# Varying a nanobody against a bacterial HicB-like antitoxin

The target was a bacterial HicB-like antitoxin domain-containing protein: MQVTAVLSPAPEGGYTAYNPETGTTSQGESIEDALANLREAVELFLEEFPMKLDGAPIVTSFNIAA

The starting nanobody, numbered sequentially along its chain, was: QLQLVESGGGLVQAGGSLRLSCTASGFAFTLGWFRQGPGKEREFVASINVGSGTTYYADSVKGRFTISRDNAKNTLYLQMNSLKSEDTAVYYCAASNILGSRYLSDFDYWGKGTRVTVSS

Co-folded model of the target and the binder:
């Protein structure tokens, strides 16, 4: 099963990774570590709180006033 | 919601050992220990990922402290060996909904703390 990862630089170093399908977040010192921890978080979440995933999210951008 | 209760603090001589316990009432992705020494900021000590059991340690405690978890009882432990005077602090059990967390800002749930005093 394929799910979405959104990675952001963490303020204190490394990366956070967010899965919009389950609302889970992880942290890691590298992108690889953050993704490995996100996989664990998604799998653990679904084991604890079973849910159906209703399709991949659409990721896009838009402008805001500064 | 998530409740964390520490126990096991006390007075111990340098070179000695102490084991802290924390019972958690609820689910979290990461459990950990932080400490706050006199006049210092609260600092990371150790954490454990709930699923895999992967552990992380602050450099100052590596080789001396061991974090572990009893899966059946949802109880977190910190075994502290070879204690030094600089380990004197209030130790806090903490929980995060961010898996792999090691930074103070990642932890949202805290116990009241248990005091550890290491005498020389």
């Amino acid at each position: 099963m394929q799910v979405t990862a959104v990675l952001s630089p963490a303020p204190e170093g490394g990366y956070t990774a967010y899965n919009p399908e389950t609302g889970t977040t992880s942290q890691g010192e590298s992108i690889e570590d953050a993704l490995a921890n996100l996989r664990e978080a998604v799998e653990l979440f679904l084991e604890e709180f079973p849910m159906k995933l209703d399709g991949a999210p659409i990721v896009t951008s838009f402008n805001i006033a500064a | 919601q998530l409740q964390l209760v520490e126990s096991g603090g006390g007075l111990v001589q340098a070179g000695g050992s102490l084991r802290l316990s924390c019972t958690a009432s609820g689910f979290a992705f990461t459990l950990g220990w932080f400490r706050q020494g006199p006049g210092k900021e609260r600092e990371f000590v150790a954490s454990i990922n709930v699923g895999s059991g992967t552990t992380y340690y602050a450099d100052s405690v590596k080789g001396r402290f061991t974090i572990s978890r009893d899966n059946a009882k949802n109880t977190l432990y910190l075994q502290m060996n070879s204690l030094k005077s600089e380990d004197t602090a209030v130790y806090y059990c903490a929980a995060s909904n961010i898996l792999g967390s090691r930074y103070l800002s990642d932890f949202d749930y805290w116990g009241k703390g248990t005091r550890v005093t290491v005498s020389s």

All structures and binding effects described here were predicted by computer, and none was measured in a laboratory.

1. The first trial made the change F29N. The binder's F29 rested against T24 on a target strand and A41, L44 and F45 on a target helix. In simulations of the complex, the variant bound far less favorably than the starting sequence, which remained the working design. No reliable binding pose emerged. Asparagine is small and polar, so it probably could not replace an aromatic ring on this largely hydrophobic patch.

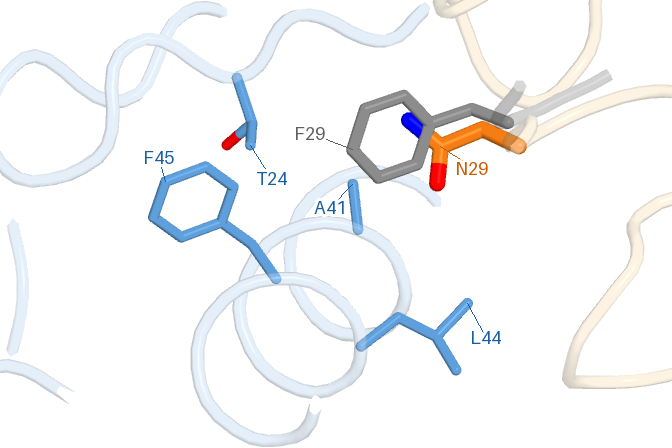
F29N with the old side chain in gray, the new one in orange, and target residues T24, A41, L44 and F45 in blue. Throughout, dashed lines are the polar contacts of just the one model drawn; the description keeps to bonds found in a majority of the models.

2. L99A shortened a binder leucine that touched the target's N37, E40 and A41 while its backbone hydrogen-bonded to the backbones of T25 and Q27. The predicted effect on binding was favorable, and L99A entered the working design. Alanine kept both backbone bonds and sat against target S26 and N37. The essential job here seemed to be pairing with the target strand, which a small side chain may have made easier.

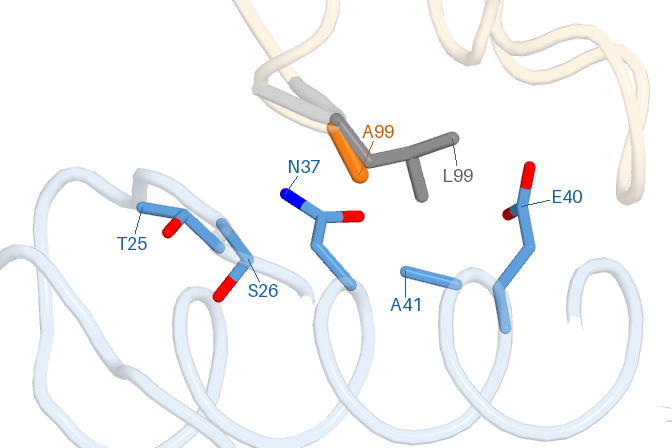
L99A beside target residues T25, S26, N37, E40 and A41.

3. Y103R put a positive charge in place of a binder ring that lay against the target's E12 and Q27. Next to the working design, the variant was predicted to bind about equally well, and Y103 stayed. Arginine formed salt bridges with target E12 and E29 and a hydrogen bond to the G13 backbone, but gave up Q27. The cost of pulling charged groups out of water may have offset the new attractions.

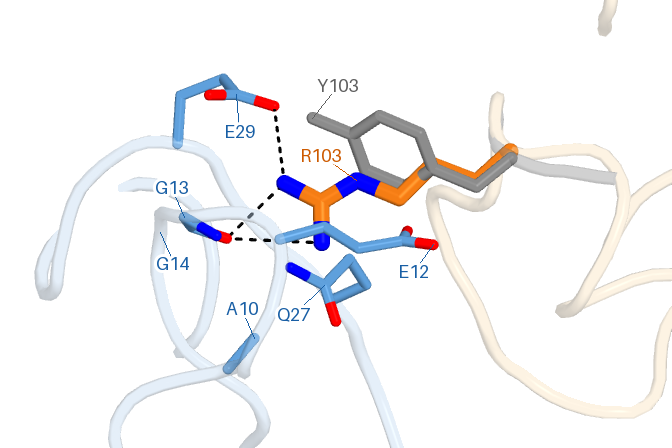
Y103R with target residues including E12, G13, Q27 and E29.

4. G100N added a side chain where the binder only grazed the target's Q27 and N37. Modelled engagement of the target fell sharply, and the change was dropped. The variant could not be placed with confidence. Glycine fits tight spaces and adopts backbone shapes that other residues find costly, and either property could have mattered here.

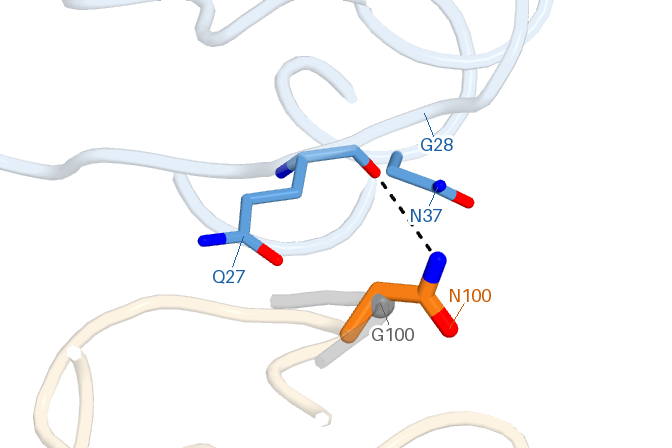
G100N near target residues Q27, G28 and N37.

5. F27Y added a hydroxyl to the binder ring that leaned on the target's L44, E48 and F49. The computed call was that binding went down, so F27 was retained. Tyrosine still reached E48 and F49 but lost L44. The binder's F29 also lost target F45, and its V50 lost L44. Accommodating the polar hydroxyl apparently disturbed the whole hydrophobic cluster.

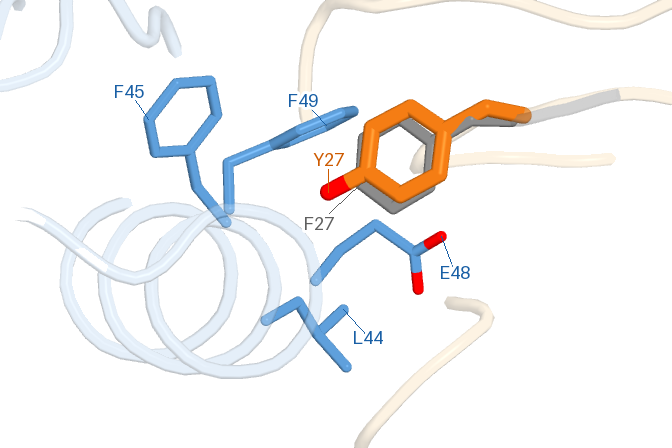
F27Y beside target residues L44, F45, E48 and F49.

6. G51A added a methyl group to a binder glycine whose backbone hydrogen-bonded to the target's E40. On the predictions, I'd call it a loser by a wide margin, and it was set aside. Alanine touched E40, but the backbone bonds to that glutamate from binder positions 51 and 52 both disappeared. The loop had probably shifted out of the shape that let it hold the carboxylate.

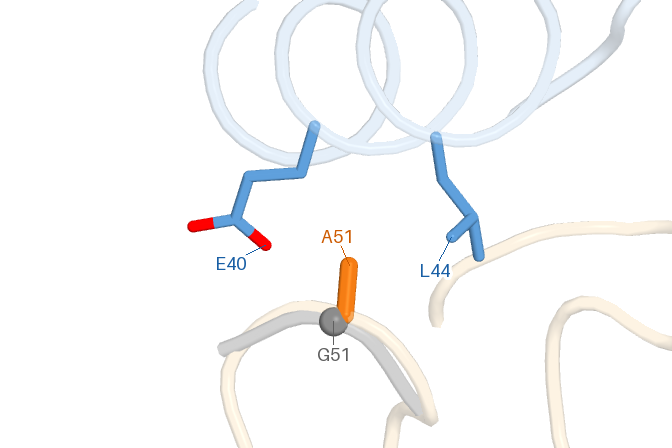
G51A with target residues E40 and L44.

7. I98H replaced a binder isoleucine that lay along T25 and S26 of the target strand. In simulations, the variant bound much less favorably than the working design, which kept I98. There was no trustworthy pose to inspect. A flat, polar imidazole may have fitted poorly where a branched hydrocarbon had been, right beside the backbone pairing at binder position 99.

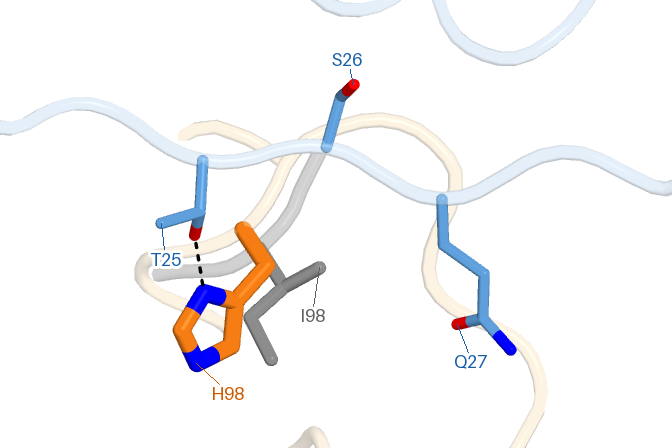
I98H alongside target residues T25, S26 and Q27.

8. F27I/G100R changed both the binder ring on target L44, E48 and F49 and the glycine that brushed Q27 and N37. The computed effect was strongly unfavorable for binding, and neither change was kept. The modelling gave no dependable complex. Trial 4 made the loss of G100 a plausible cause, but removing the ring could also have contributed.

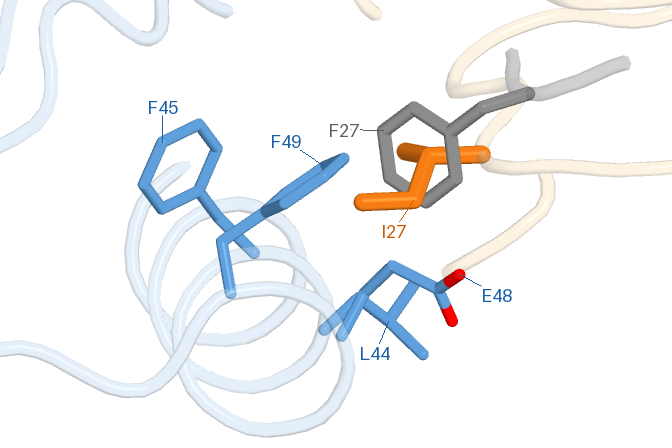
F27I with target residues L44, F45, E48 and F49.

9. S52R/Y103F altered two separate parts of the binder. S52 hydrogen-bonded to target E40 through both backbone and side chain, while Y103 rested on target E12 and Q27. Compared with the working design, the variant was expected to bind about as well, and it was not adopted. R52 kept only the backbone bond, and F103 kept both of the tyrosine's contacts. Neither hydroxyl seemed essential, although opposing effects could have cancelled.

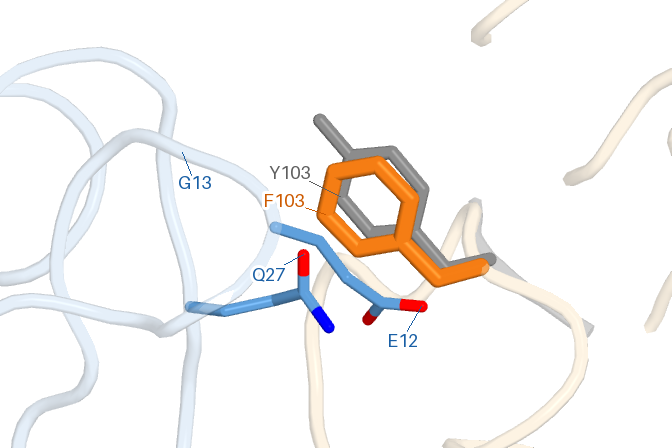
Y103F beside target residues E12, G13 and Q27.

10. D106Q replaced a binder aspartate that had no lasting contact with the target. Predicted engagement strengthened, and D106Q joined L99A in the working design. Glutamine lay against the target's Q27 and hydrogen-bonded to it. Its extra reach probably helped, as might the removal of a negative charge from a binder facing several glutamates.

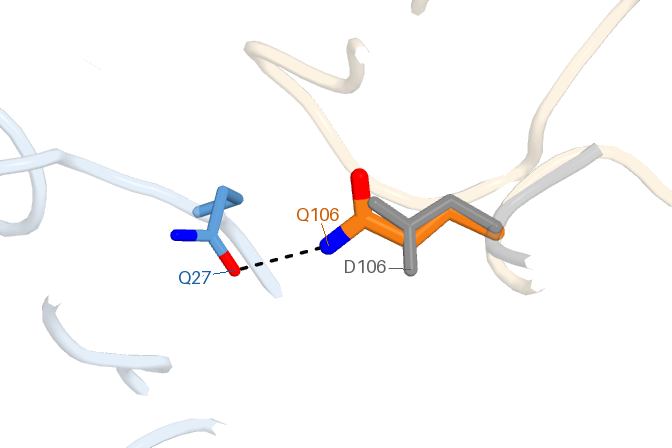
D106Q with target residue Q27.

11. F29Y/N49Y introduced two tyrosines into the binder. F29 sat on target T24, A41, L44 and F45, while N49 hydrogen-bonded to target N37 and touched E40. The call from the modelling was that binding dropped, and the pair was left out. Both tyrosines made hydrogen bonds to the backbone of the target helix. However, binder position 29 lost F45, the binder's F27 lost E48 and F49, and its V50 lost L44. The new bonds apparently did not repay the lost packing, though neither change could be blamed alone.

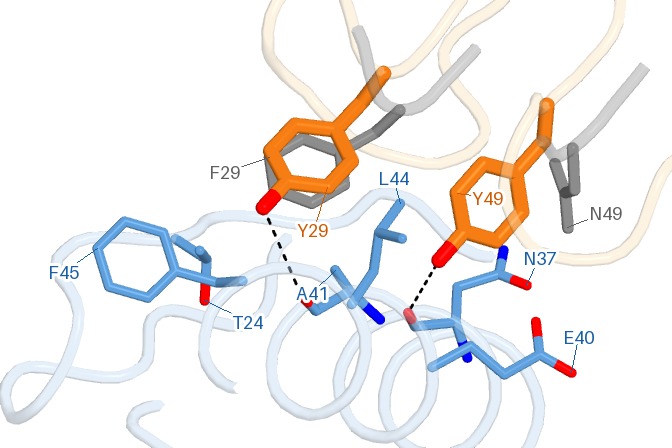
F29Y/N49Y among target residues T24, N37, E40, A41, L44 and F45.

12. N49Q/N97L lengthened the binder amide that met target N37 and E40, and replaced an asparagine that only skimmed target T25. I'd call the pair neutral for predicted binding, and the working design stood. Q49 hydrogen-bonded to both N37 and E40, L97 remained at the fringe, and the binder's F27 picked up target F45. The contacts did not explain why these additions brought no clear gain.

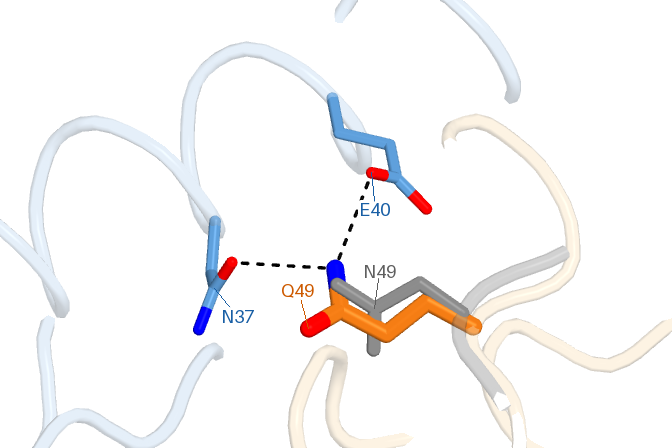
N49Q beside target residues N37 and E40.

13. N49R/G51S changed two binder residues around the target's E40. N49 touched it while bonding to target N37, and G51 held it through a backbone hydrogen bond. In the simulated complex, the variant bound far less favorably than the working design and was discarded. R49 kept the N37 bond and formed a salt bridge with E40, while S51 hydrogen-bonded to E40 and touched target L44. Yet the backbone bonds from binder positions 51 and 52 vanished, along with the contacts of V50 with L44 and A99 with N37. The resemblance to G51A suggested that side-chain bonds were a poor substitute for the backbone's grip, although neither change was tested alone.

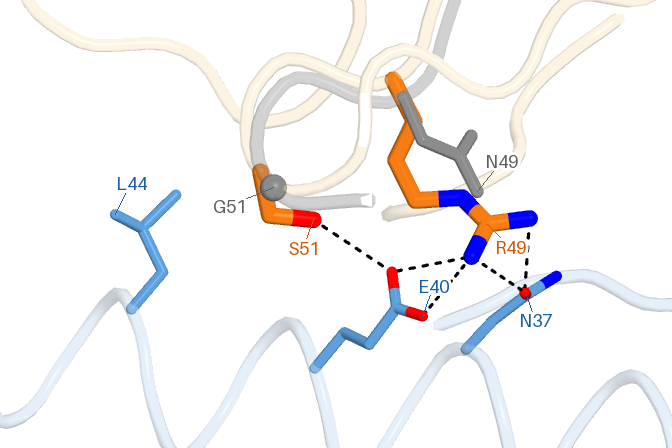
N49R/G51S with target residues N37, E40 and L44.

14. S101A/R102T changed two neighbors in the binder. S101 had no consistent target contact, while R102 lay against target E29 and formed a salt bridge with it. The predicted effect was favorable for binding, and both changes passed into the working design. A101 only brushed target Q27, T102 made glancing contact with Q27 and E29, and the binder's Y103 gained target G13. The salt bridge appeared dispensable, and the new pair may have let the loop settle better, but the credit could not be divided between them.

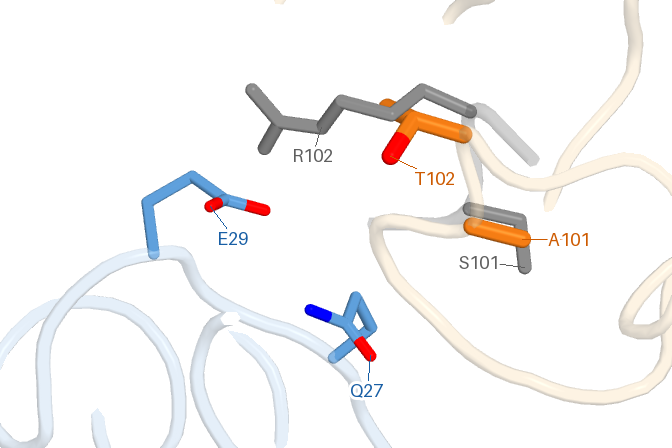
S101A/R102T near target residues Q27 and E29.

15. F27Y/A99R changed the binder ring on target L44, E48 and F49, together with the alanine that paired with the target strand and touched S26 and N37. Next to the working design, the variant was predicted to bind worse, so neither change went forward. R99 preserved the strand pairing, reached target N37 and A41, and formed a salt bridge with E40. Meanwhile, Y27 held no stable contact, the binder's F29 lost F45, and its N49 lost E40. Since F27Y had already been unfavorable alone, the arginine's own effect remained uncertain.

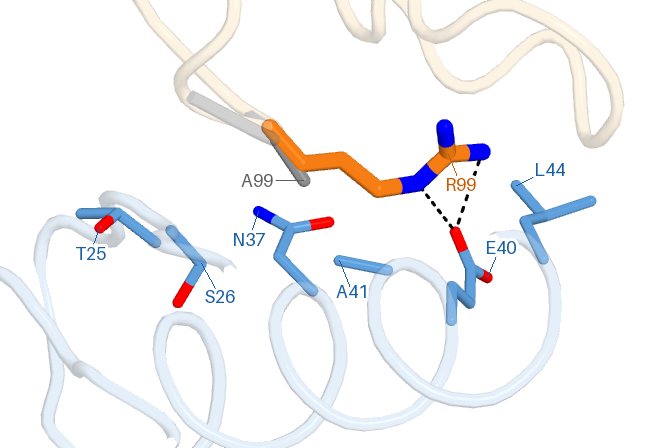
A99R among target residues T25, S26, N37, E40, A41 and L44.

16. I98V trimmed one carbon from the binder side chain that now lay along target T25, S26 and Q27. Computed engagement stayed essentially unchanged, and I98 was retained. Valine touched the same residues, while the binder's Y103 traded its contact with target G13 for a hydrogen bond to the E12 backbone. Taken with I98H, this suggested that a branched, nonpolar side chain mattered more than its exact length.

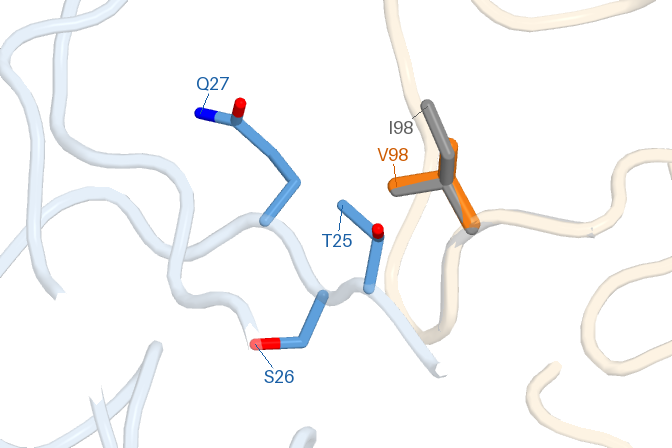
I98V alongside target residues T25, S26 and Q27.

17. G51L placed a bulky side chain on the binder glycine whose backbone bonded to target E40. The predicted call was that binding went down, and glycine stayed. Leucine kept the backbone bond and touched target E40 and L44. The binder's V50 also gained a backbone bond to E40, and its A99 reached target A41. These contacts did not explain the decline, though the surviving backbone bonds may have made it milder than with G51A. Since the larger residue cost less, glycine's backbone freedom seemed a likelier advantage than its size alone.

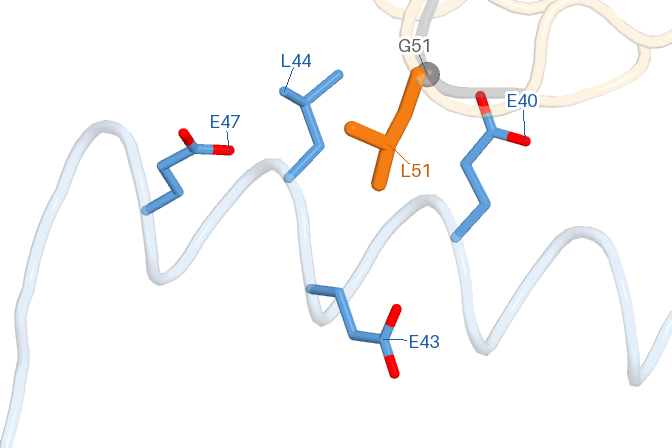
G51L with target residues E40, E43, L44 and E47.

The best design overall carried L99A/S101A/R102T/D106Q. It had a confidently modelled interface and was predicted to bind far better than the starting nanobody.

Its sequence was: QLQLVESGGGLVQAGGSLRLSCTASGFAFTLGWFRQGPGKEREFVASINVGSGTTYYADSVKGRFTISRDNAKNTLYLQMNSLKSEDTAVYYCAASNIAGATYLSQFDYWGKGTRVTVSS

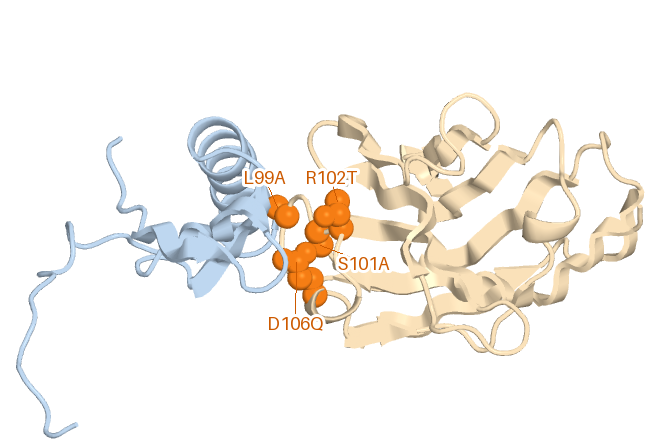
The final complex, with the target in pale blue, the binder in pale orange, and side chains that differ from the start as orange spheres.

For this target, the predictions favored a binder that held both a helix and a strand. On the helix side, they favored phenylalanines at binder positions 27 and 29, with V50 alongside, covering the hydrophobic patch around target L44. Glycine at 51 and the backbone at 52 held target E40, an amide at 49 served N37 and E40, and the binder's Y56, which was never varied, also bonded to N37.

On the strand side, they favored isoleucine or valine at binder position 98, alanine at 99 with its backbone paired to target T25 and Q27, and glycine at 100. They also preferred the combination of A101 and T102, and a glutamine at 106 to reach target Q27. Binder position 103 was more forgiving, accepting an aromatic ring or arginine.

The predictions argued against polar groups at binder positions 27, 29 and 98, and against replacing either G51 or G100. They also gave little reason to chase the target's glutamates with arginines, since no variant that added a salt bridge improved predicted binding. Preserving the hydrophobic packing and the backbone hydrogen bonds appeared to matter more.